# Computational Notebook: A Minibinder Against Hypoxic Response Protein 1

The target is Hypoxic response protein 1, from Planctomycetota.

Target sequence: MSTKTTSEILIHSVMQRTPIKVYDSDTIIDAVDRMREHHISALPVIDEGGYLQGILTVNDLLRLVQDAGSKVMDDFPLYEDCYWVTELIRETLGTNEVTSAMTAAPVEASLDDTLKDVSKLMVEHQVHHVPVVGTDHKLLGIITTIDMVRLIADGVLD

Starting binder, 72 residues: EERFARIAASSPEGRRYLFKQFIEYIEYYQTGKISDRELYDFLMELSEVARFNGDEPLAFFLYFLADLLRRD

Backbone model:
């Protein structure tokens, strides 16, 4: 029943501890399928040992589409070439590993960070999803801007 | 804009214009100049255009991206 300040709450007490994730050997299509299945917009990318390699977000997917489309618009001035855009996008999504599109050095939090620390990271770096890692860099959880809003709505925060 | 997009897609010139707009809209979204809802609406319209042109994989991908924006 007591409310707490953001400096009193350690991130490990409120983070999502079993985040949906993908492996660095998965394809972008594999990642897209997991995002759709679980209705989520970001996936931590780990290696076989569970060590965080990066994060794949909807913005990364949008950038990939933008890059492919820009190349076609530069190289093919006539509309009948628009099928090349479709093919390039499909080929890129279907054959490339997630590591080719992900953010390889995401903003990270540690278990000892407070909710205030992570909120500042989110604002400063303009990110909505922050993976939480151990001192060994294994992925331990994830915290999102929606999680912050939920804590307010539930009365945990002032 | 959604109605214009469908009308423009009936011609080759219109489809190139729509694709150019799509690329610009992604940039606007990533720089905060348009909202999630605005990009969602545009992606849904482009998904219909892709489906009309018989590109079911692209239509599904565009619809999926739009759906993710709604979830966030």
């Amino acid at each position: 029943m007591s409310t707490k300040t953001t400096s009193e709450i350690l991130i490990h007490s409120v983070m999502q501890r079993t985040p949906i994730k993908v492996y660095d050997s998965d394809t972008i299509i594999d990642a897209v399928d997991r995002m759709r299945e679980h209705h989520i917009s970001a996936l931590p990318v780990i290696d076989e040992g569970g060590y965080l390699q990066g994060i794949l977000t909807v913005n990364d997917l949008l950038r990939l589409v933008q890059d492919a489309g820009s190349k076609v618009m530069d190289d093919f001035p006539l509309y009948e070439d628009c099928y090349w855009v479709t093919e390039l996008i499909r080929e890129t999504l279907g054959t490339n590993e997630v590591t080719s599109a992900m953010t390889a050095a995401p903003v990270e939090a540690s278990l000892d960070d407070t909710l205030k620390d992570v909120s500042k990271l989110m604002v400063e770096h303009q990110v909505h999803h922050v993976p939480v890692v151990g001192t060994d860099h294994k992925l331990l959880g994830i915290i999102t801007t929606i999680d912050m809003v939920r804590l307010i709505a539930d009365g945990v925060l002032d | 804009e959604e109605r214009f997009a469908r009308i423009a897609a009936s011609s080759p010139e219109g489809r190139r214009y729509l694709f150019k707009q799509f690329i610009e809209y992604i940039e606007y979204y990533q720089t905060g100049k348009i909202s999630d809802r605005e990009l969602y609406d545009f992606l849904m319209e482009l998904s219909e255009v892709a489906r009309f042109n018989g590109d079911e994989p692209l239509a599904f991908f565009l619809y999926f991206l739009a759906d993710l924006l709604r979830r966030d």

Every structure and every binding outcome below is a computed estimate, not a measurement, and only experiments could confirm any of it.

## 1. D55→L

The first candidate carries one swap, D55→L, in the loop before the binder's last helix. It underperforms the starting design in silico, so the start remains the best design so far. Neither version has a predicted placement on the target that can be trusted, so there are no contacts to explain the result. All that changes for certain is the chemistry: an acidic side chain becomes a greasy one.

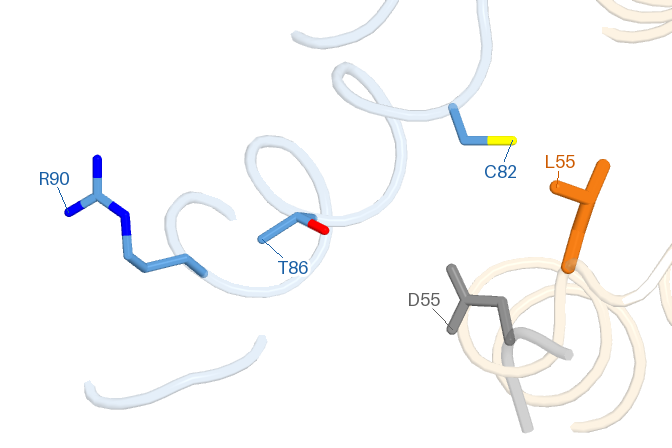
Close-up of D55→L near target residues C82, T86 and R90, with the old side chain in gray, the new one in orange and the target's residues in blue. Throughout, dashed lines are the polar contacts of just the one model drawn; the description keeps to bonds found in a majority of the models.

## 2. I23→L + E27→G

This candidate makes two swaps one turn apart on the binder's second helix, I23→L and E27→G. Predicted affinity is higher, and both swaps are carried forward. The start had no reliable placement, but this candidate does. L23 lies against target residues Q66 and G69, and its backbone hydrogen-bonds to Q66. G27 makes only slight contact with Q66. Losing a charged side chain at 27 may let the helix sit closer, but the two swaps came together and cannot be credited separately.

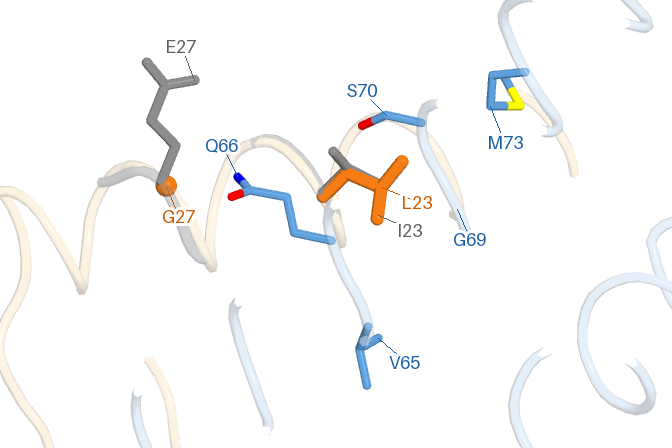
Close-up of I23→L and E27→G beside target residues V65, Q66, G69, S70 and M73.

## 3. E13→Q + Q30→M + L65→A

Three swaps are made here: E13→Q and Q30→M on the second helix, and L65→A on the last. The modelled interaction gets weaker, and the best design so far is unchanged. In that design E13 has no lasting contact with the target, the Q30 side chain hydrogen-bonds to the backbone of target N59, and L65 rests on target L62. The candidate has no dependable placement, so its new contacts cannot be read. Trimming L65 to alanine removes greasy surface, a plausible part of the loss, though the trial does not separate the three.

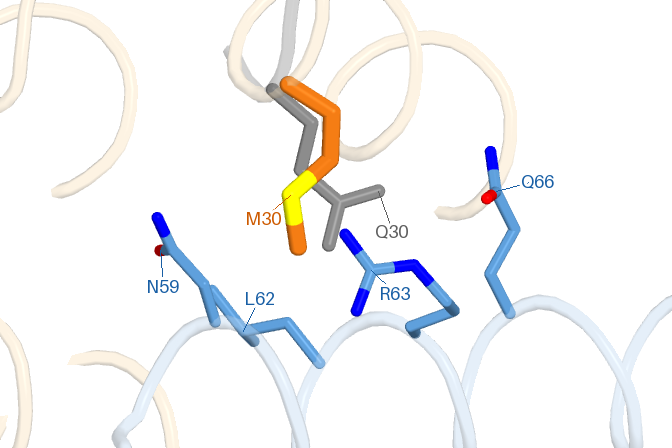
Close-up of Q30→M with target residues N59, L62, R63 and Q66.

## 4. L58→F

A single swap, L58→F, falls on the last helix. It is predicted to boost binding and is kept. L58 touched target T86, whereas F58 lies against target C82. Elsewhere, the Q30 side chain now also hydrogen-bonds to N59 and P57 reaches target Y83, while D55 comes near target D81, an unhelpful pairing of like charges. The larger aromatic ring probably offers more nonpolar surface here, and the gain outweighs that repulsion.

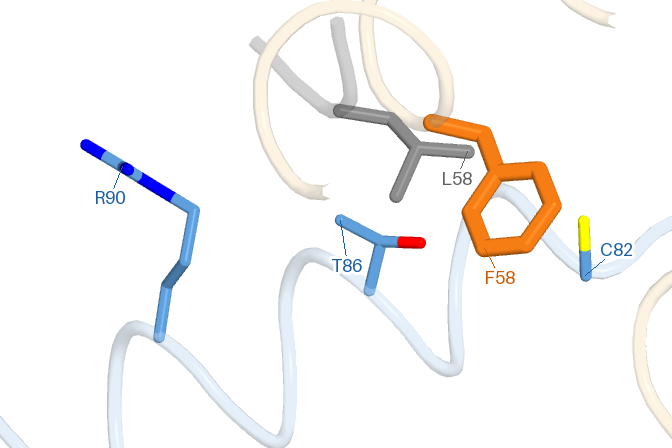
Close-up of L58→F with target residues C82, T86 and R90.

## 5. F19→V

The swap is F19→V, on the second helix. The candidate is computed to be unfavorable next to the best design so far, which stays in place. F19 spans target residues G69, M73, C82 and V85; V19 keeps M73, adds W84 and loses the other three. P57 also lets go of Y83, and F61 of T86. The clash between D55 and D81 disappears too, yet that relief does not rescue the candidate. Valine is likely too small to cover what phenylalanine covers.

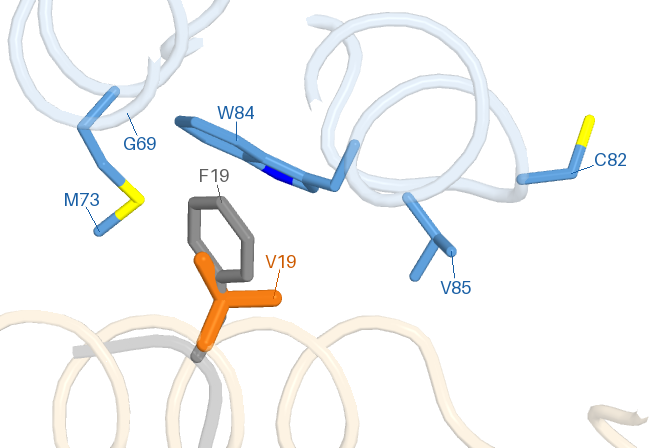
Close-up of F19→V with target residues G69, M73, C82, W84 and V85.

## 6. G27→T + L39→Y

Here G27→T on the second helix is paired with L39→Y on the third. Predicted affinity is lower, and neither swap is kept. On paper both positions gain: T27 hydrogen-bonds to target Q66, which G27 only grazed, and Y39 rests on target L62, where L39 had a marginal contact. R71 and D72 also pick up hydrogen bonds, to target H39 and S41. Against this, Q30 loses its bond to the N59 side chain and F58 loses C82. The losses may outweigh the gains, but the contacts do not settle it.

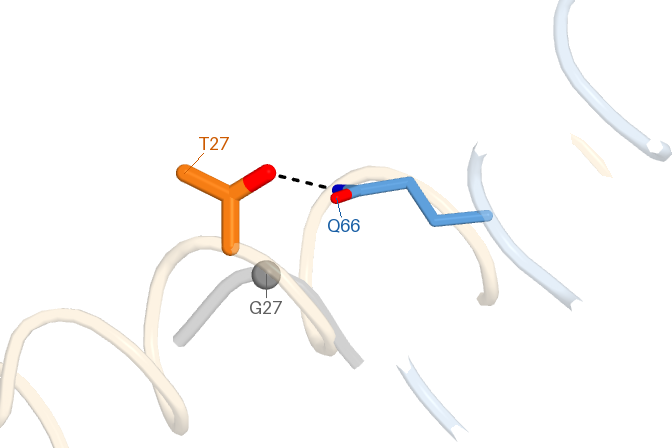
Close-up of G27→T with target residue Q66.

## 7. F58→L + F64→H

Both swaps sit on the last helix: F58→L, which restores the original residue, and F64→H. The candidate falls far below the best design so far in silico and is dropped. F58 had been resting on target C82, and F64 on target V32 and R36. Now the model gives no trustworthy placement. The design from trial 2 differs from this candidate only at position 64, and it did have one, so F64→H looks like the swap that costs the placement. Histidine is smaller and more polar than phenylalanine, which probably suits V32 poorly.

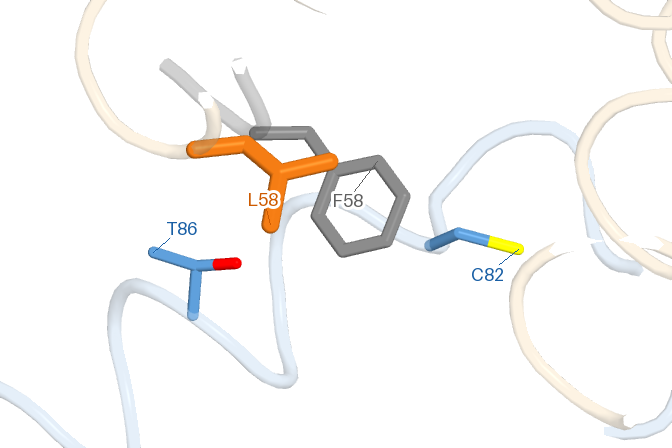
Close-up of F58→L with target residues C82 and T86.

## 8. L23→A + G27→D

The second helix takes two swaps, L23→A and G27→D. Predicted binding drops sharply, and the best design so far stands. L23 had been lying on target G69 with its backbone hydrogen-bonded to Q66, and G27 had only a light touch on Q66. In the candidate the binder's position is no longer well defined. Alanine gives up most of leucine's greasy surface and aspartate adds a charge, so either could contribute; the pair was not separated.

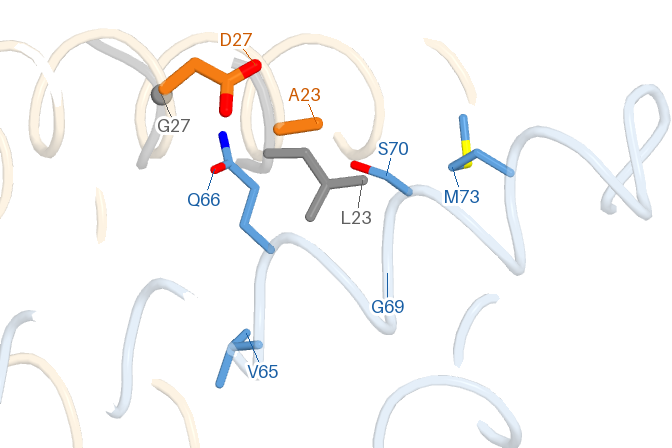
Close-up of L23→A and G27→D, the variant laid onto the earlier design's pose, with target residues V65, Q66, G69, S70 and M73.

## 9. Q30→L + D55→L + D72→P

Three swaps are combined: Q30→L on the second helix, D55→L in the loop before the last helix, and D72→P at the C-terminus. The modelled interaction gets much stronger, and all three are carried forward. Q30 gives up its hydrogen bonds to N59, but L30 lies on target N59, L62 and R63. L55 has no lasting contact, though its arrival removes the like charge facing D81. P72 gains backbone hydrogen bonds to S41, where D72 had no steady partner. F19 also adds V72 and W84 while losing V85. Greasy contact at 30 and relief of repulsion at 55 are both reasonable explanations, but the gain belongs to the set. D55→L alone did not help the starting design.

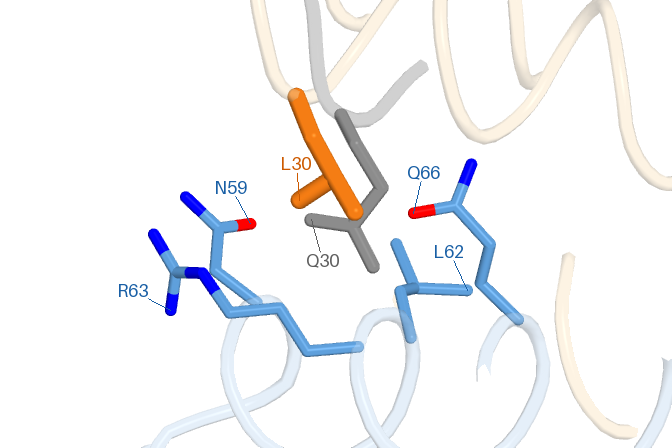
Close-up of Q30→L with target residues N59, L62, R63 and Q66.

## 10. L65→E + L68→Y

The last helix receives L65→E and L68→Y. The candidate is predicted to diminish binding severely and is rejected. In the best design so far, L65 rests on the target's V65 and L68 on the target's V58. Neither contact can be traced in the candidate, whose placement is unreliable. A negative charge facing a valine is a likely source of trouble; the share owed to tyrosine is unknown.

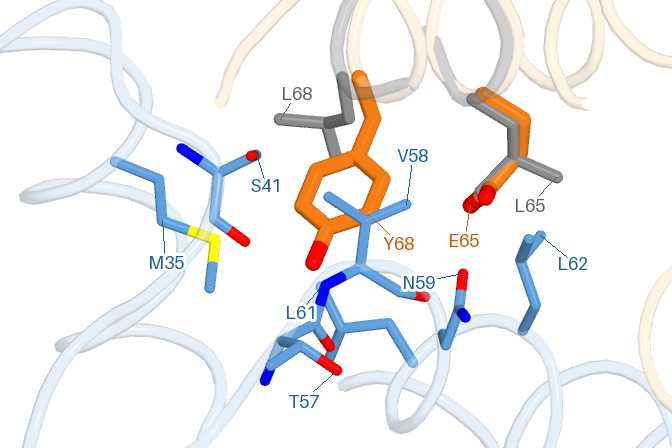
Close-up of L65→E and L68→Y, the variant laid onto the earlier design's pose, with target residues M35, S41, T57, V58, N59, L61 and L62.

## 11. I26→E + P57→N

One swap is on the second helix, I26→E, and one at the start of the last, P57→N. In silico this candidate underperforms by a wide margin, and the best design so far holds. I26 lies against target L62, V65 and Q66. E26 keeps L62 and Q66 and adds a side-chain hydrogen bond to the backbone of Q66, but loses V65. P57 rested on C82 and V85, while N57 only skims D81, C82 and Y83. The new hydrogen bond does not make up the difference, probably because both swaps put polar groups where nonpolar ones had been in contact.

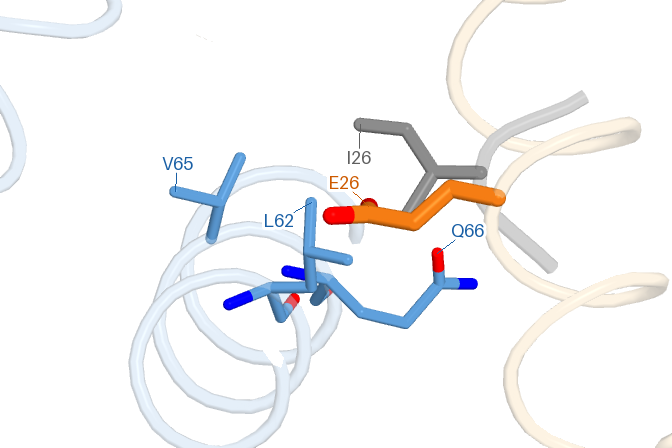
Close-up of I26→E with target residues L62, V65 and Q66.

## 12. R16→K + R71→Y

This candidate joins R16→K, on the second helix, with R71→Y, in the C-terminal tail. Predicted affinity is higher, and both swaps are carried forward. K16 holds on to target M73 and trades L78 for F76. R71 had hydrogen bonds to H39 and to the backbones of M35 and R36, but its positive charge sat close to that of R36. Y71 gives up those side-chain bonds, yet still covers M35, R36, H39, I40 and S41 and keeps its backbone bond to S41. Removing the like charge while keeping the coverage may explain the gain, although K16 could share in it.

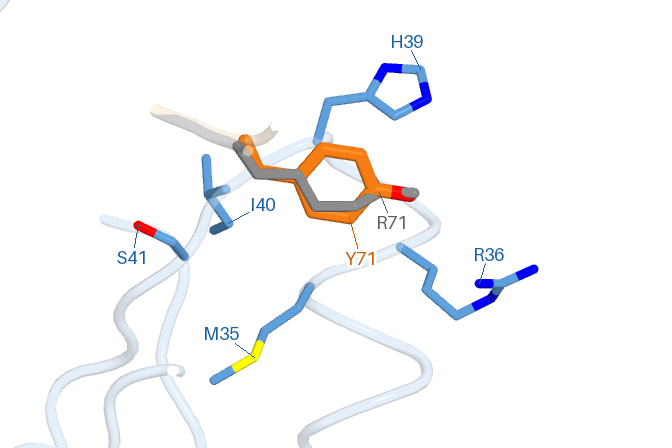
Close-up of R71→Y with target residues M35, R36, H39, I40 and S41.

## 13. G27→K

Position 27 is tried alone, as G27→K. The computed binding is essentially unchanged, so the best design so far is retained. G27 merely brushes Q66; K27 hydrogen-bonds to Q66 through its backbone, and so does L23. These extra bonds bring no predicted benefit, and the contacts do not show why.

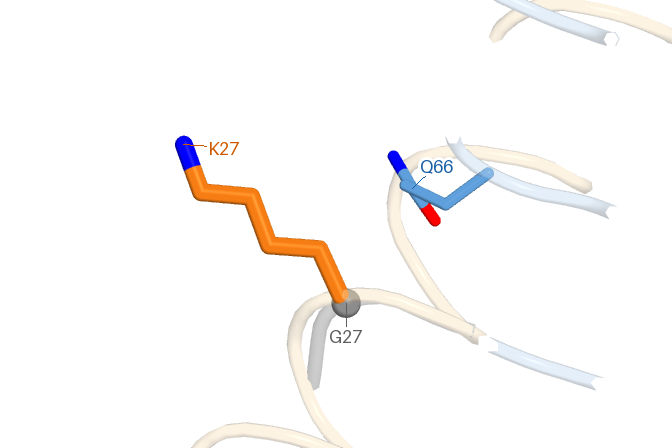
Close-up of G27→K with target residue Q66.

## 14. K16→R + D67→E

K16→R restores the original arginine on the second helix, and D67→E lengthens an acidic side chain on the last. The modelled interaction becomes far weaker, and neither swap is kept. K16 had been resting on M73 and F76, and D67 had formed a salt bridge with target R36. The candidate has no reliable placement in which to find either. Both swaps preserve charge, so charge alone cannot explain the loss, and the trial does not say which swap matters more.

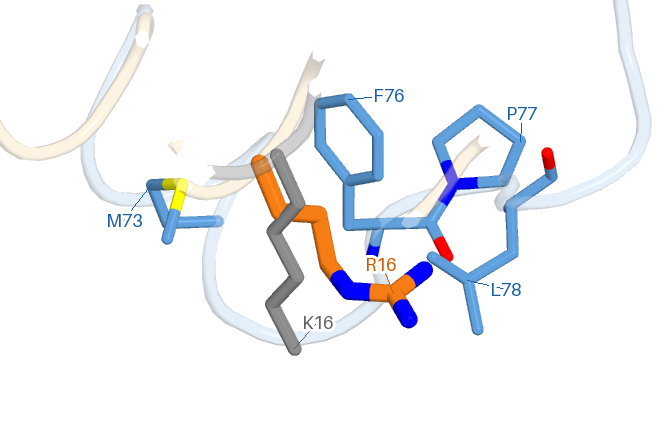
Close-up of K16→R, the variant laid onto the earlier design's pose, with target residues M73, F76, P77 and L78.

## 15. F22→W + D67→E

D67→E appears again, now beside F22→W on the second helix. The candidate is computed to be less favorable than the best design so far, which remains. W22 keeps F22's contact with target V65 and adds L88. E67, however, has no lasting contact where D67 held a salt bridge with R36, and F64 loses target L93. The lost salt bridge is a sensible suspect, but the tryptophan changed at the same time.

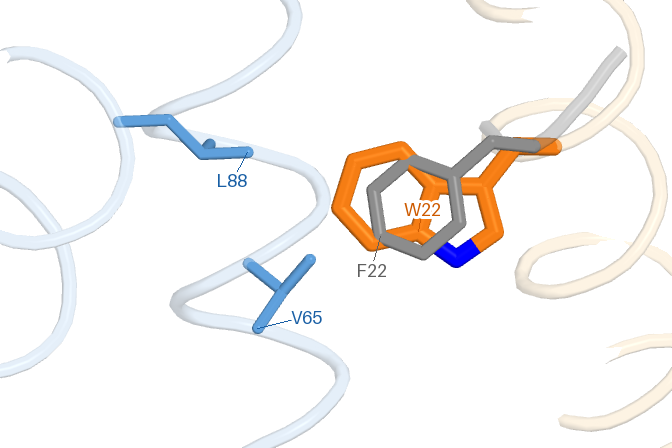
Close-up of F22→W with target residues V65 and L88.

## 16. F19→V + F22→W

Two aromatic positions on the second helix change together, F19→V and F22→W. Predicted binding falls steeply, and the best design so far is untouched. F19 had covered G69, V72, M73, F76, W84 and L88; V19 retains only M73 and W84. W22 again reaches both V65 and L88. One added contact at 22 does not offset four lost at 19, which fits valine's smaller size.

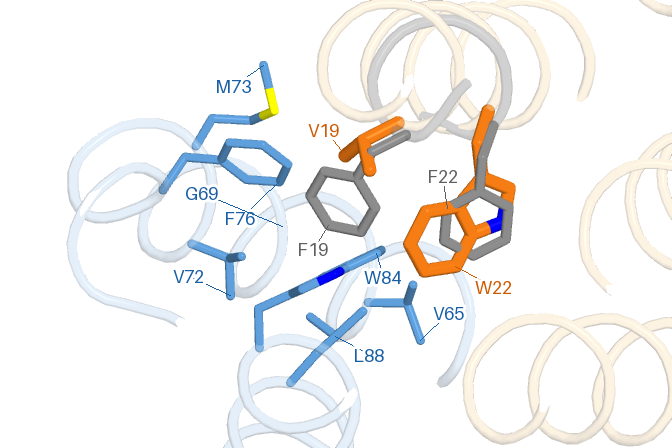
Close-up of F19→V and F22→W with target residues V65, G69, V72, M73, F76, W84 and L88.

## 17. F22→W

Now F22→W stands alone. Even so, the candidate is far worse in silico and is set aside. W22 touches V65 and L88 as before, and the binder's L69 gains target V58. Meanwhile F19 loses F76 and L88, and P57 loses V85. The bulkier tryptophan probably disturbs its neighbors, so the contact it gains costs more than it returns.

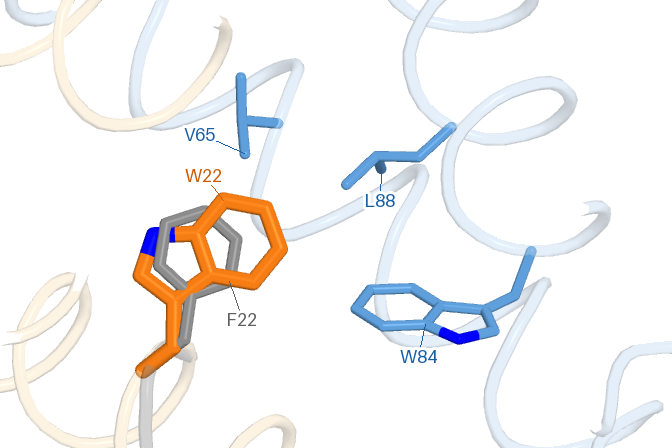
Close-up of F22→W with target residues V65, W84 and L88.

## 18. Y29→F + F58→Y

The swaps are Y29→F on the second helix and F58→Y on the last, moving one hydroxyl off the binder and another on. Predicted affinity is much lower, and the best design so far is kept. Y29 had hydrogen-bonded to target N59 and rested on N59 and L62; F29 keeps L62 and makes a backbone bond to Q66. F58 had lain on W84 and V85, whereas Y58 meets S41 and V58 and hydrogen-bonds to N59. The whole binder is placed differently, so these contacts cannot be compared one for one, and neither swap can be singled out.

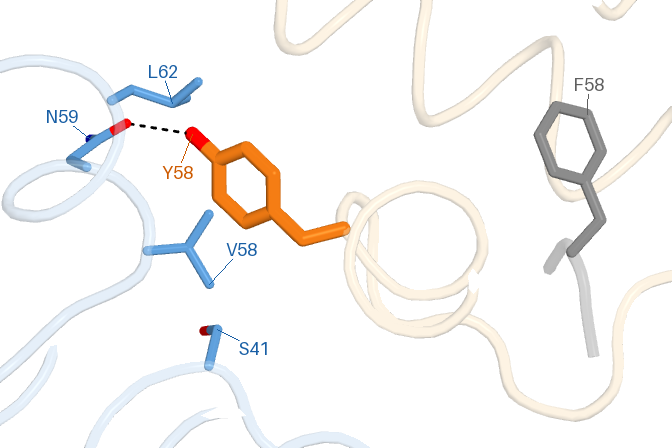
Close-up of F58→Y, the old binder laid onto the new pose, with target residues S41, V58, N59 and L62.

## The best design overall

The best design is the candidate from trial 12, predicted to bind far better than the start and with a confidently modelled interface. It differs from the start by R16→K, I23→L, E27→G, Q30→L, D55→L, L58→F, R71→Y and D72→P.

Final sequence: EERFARIAASSPEGRKYLFKQFLEYIGYYLTGKISDRELYDFLMELSEVARFNGLEPFAFFLYFLADLLRYP

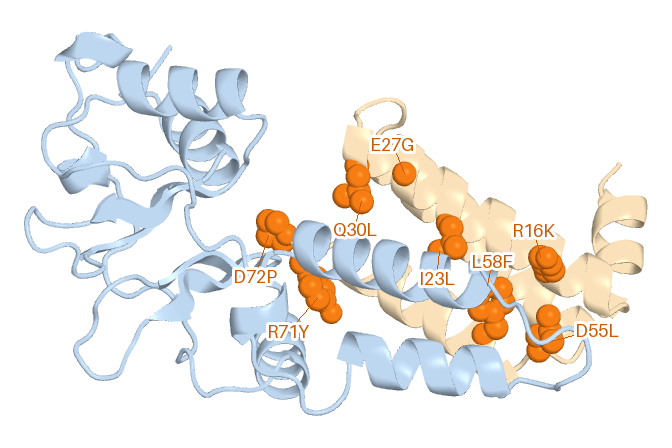
The whole final complex, with the target in pale blue, the binder in pale orange, and the side chains that differ from the start as orange spheres.

## What this target wants from a binder

The predictions favor a greasy face built from the binder's second and last helices. On the second, F19 and F22 are best left as phenylalanine: valine at 19 and tryptophan at 22 each lose predicted affinity when tried alone. L23, I26 and L30 extend this surface across target residues such as L62, V65 and G69. Alanine at 23 and glutamate at 26 appear only in losing pairs, and leucine at 30 only in a winning set, so those lessons are softer.

On the last helix, phenylalanine at 58 beats leucine in a direct test. F64, L65 and L68 meet V32, L62, V65 and V58 on the target, and the predictions favor keeping them large and nonpolar; histidine at 64 looks costly, while the swaps at 65 and 68 were tested only in company.

Polar groups seem to pay at a few places. Y29 pairs with N59, and D67 pairs with R36; glutamate at 67 loses in both of its pairings, though never tested alone. Near R36, the uncharged, aromatic Y71 looks preferable to arginine, and P72 adds backbone bonds to S41. Position 27 gains little from reaching for Q66, since lysine there changes nothing.

What to avoid, on these predictions, is acid near D81, positive charge crowding R36, shrinking the large nonpolar side chains, and counting a new contact as a gain before checking what its neighbors lose.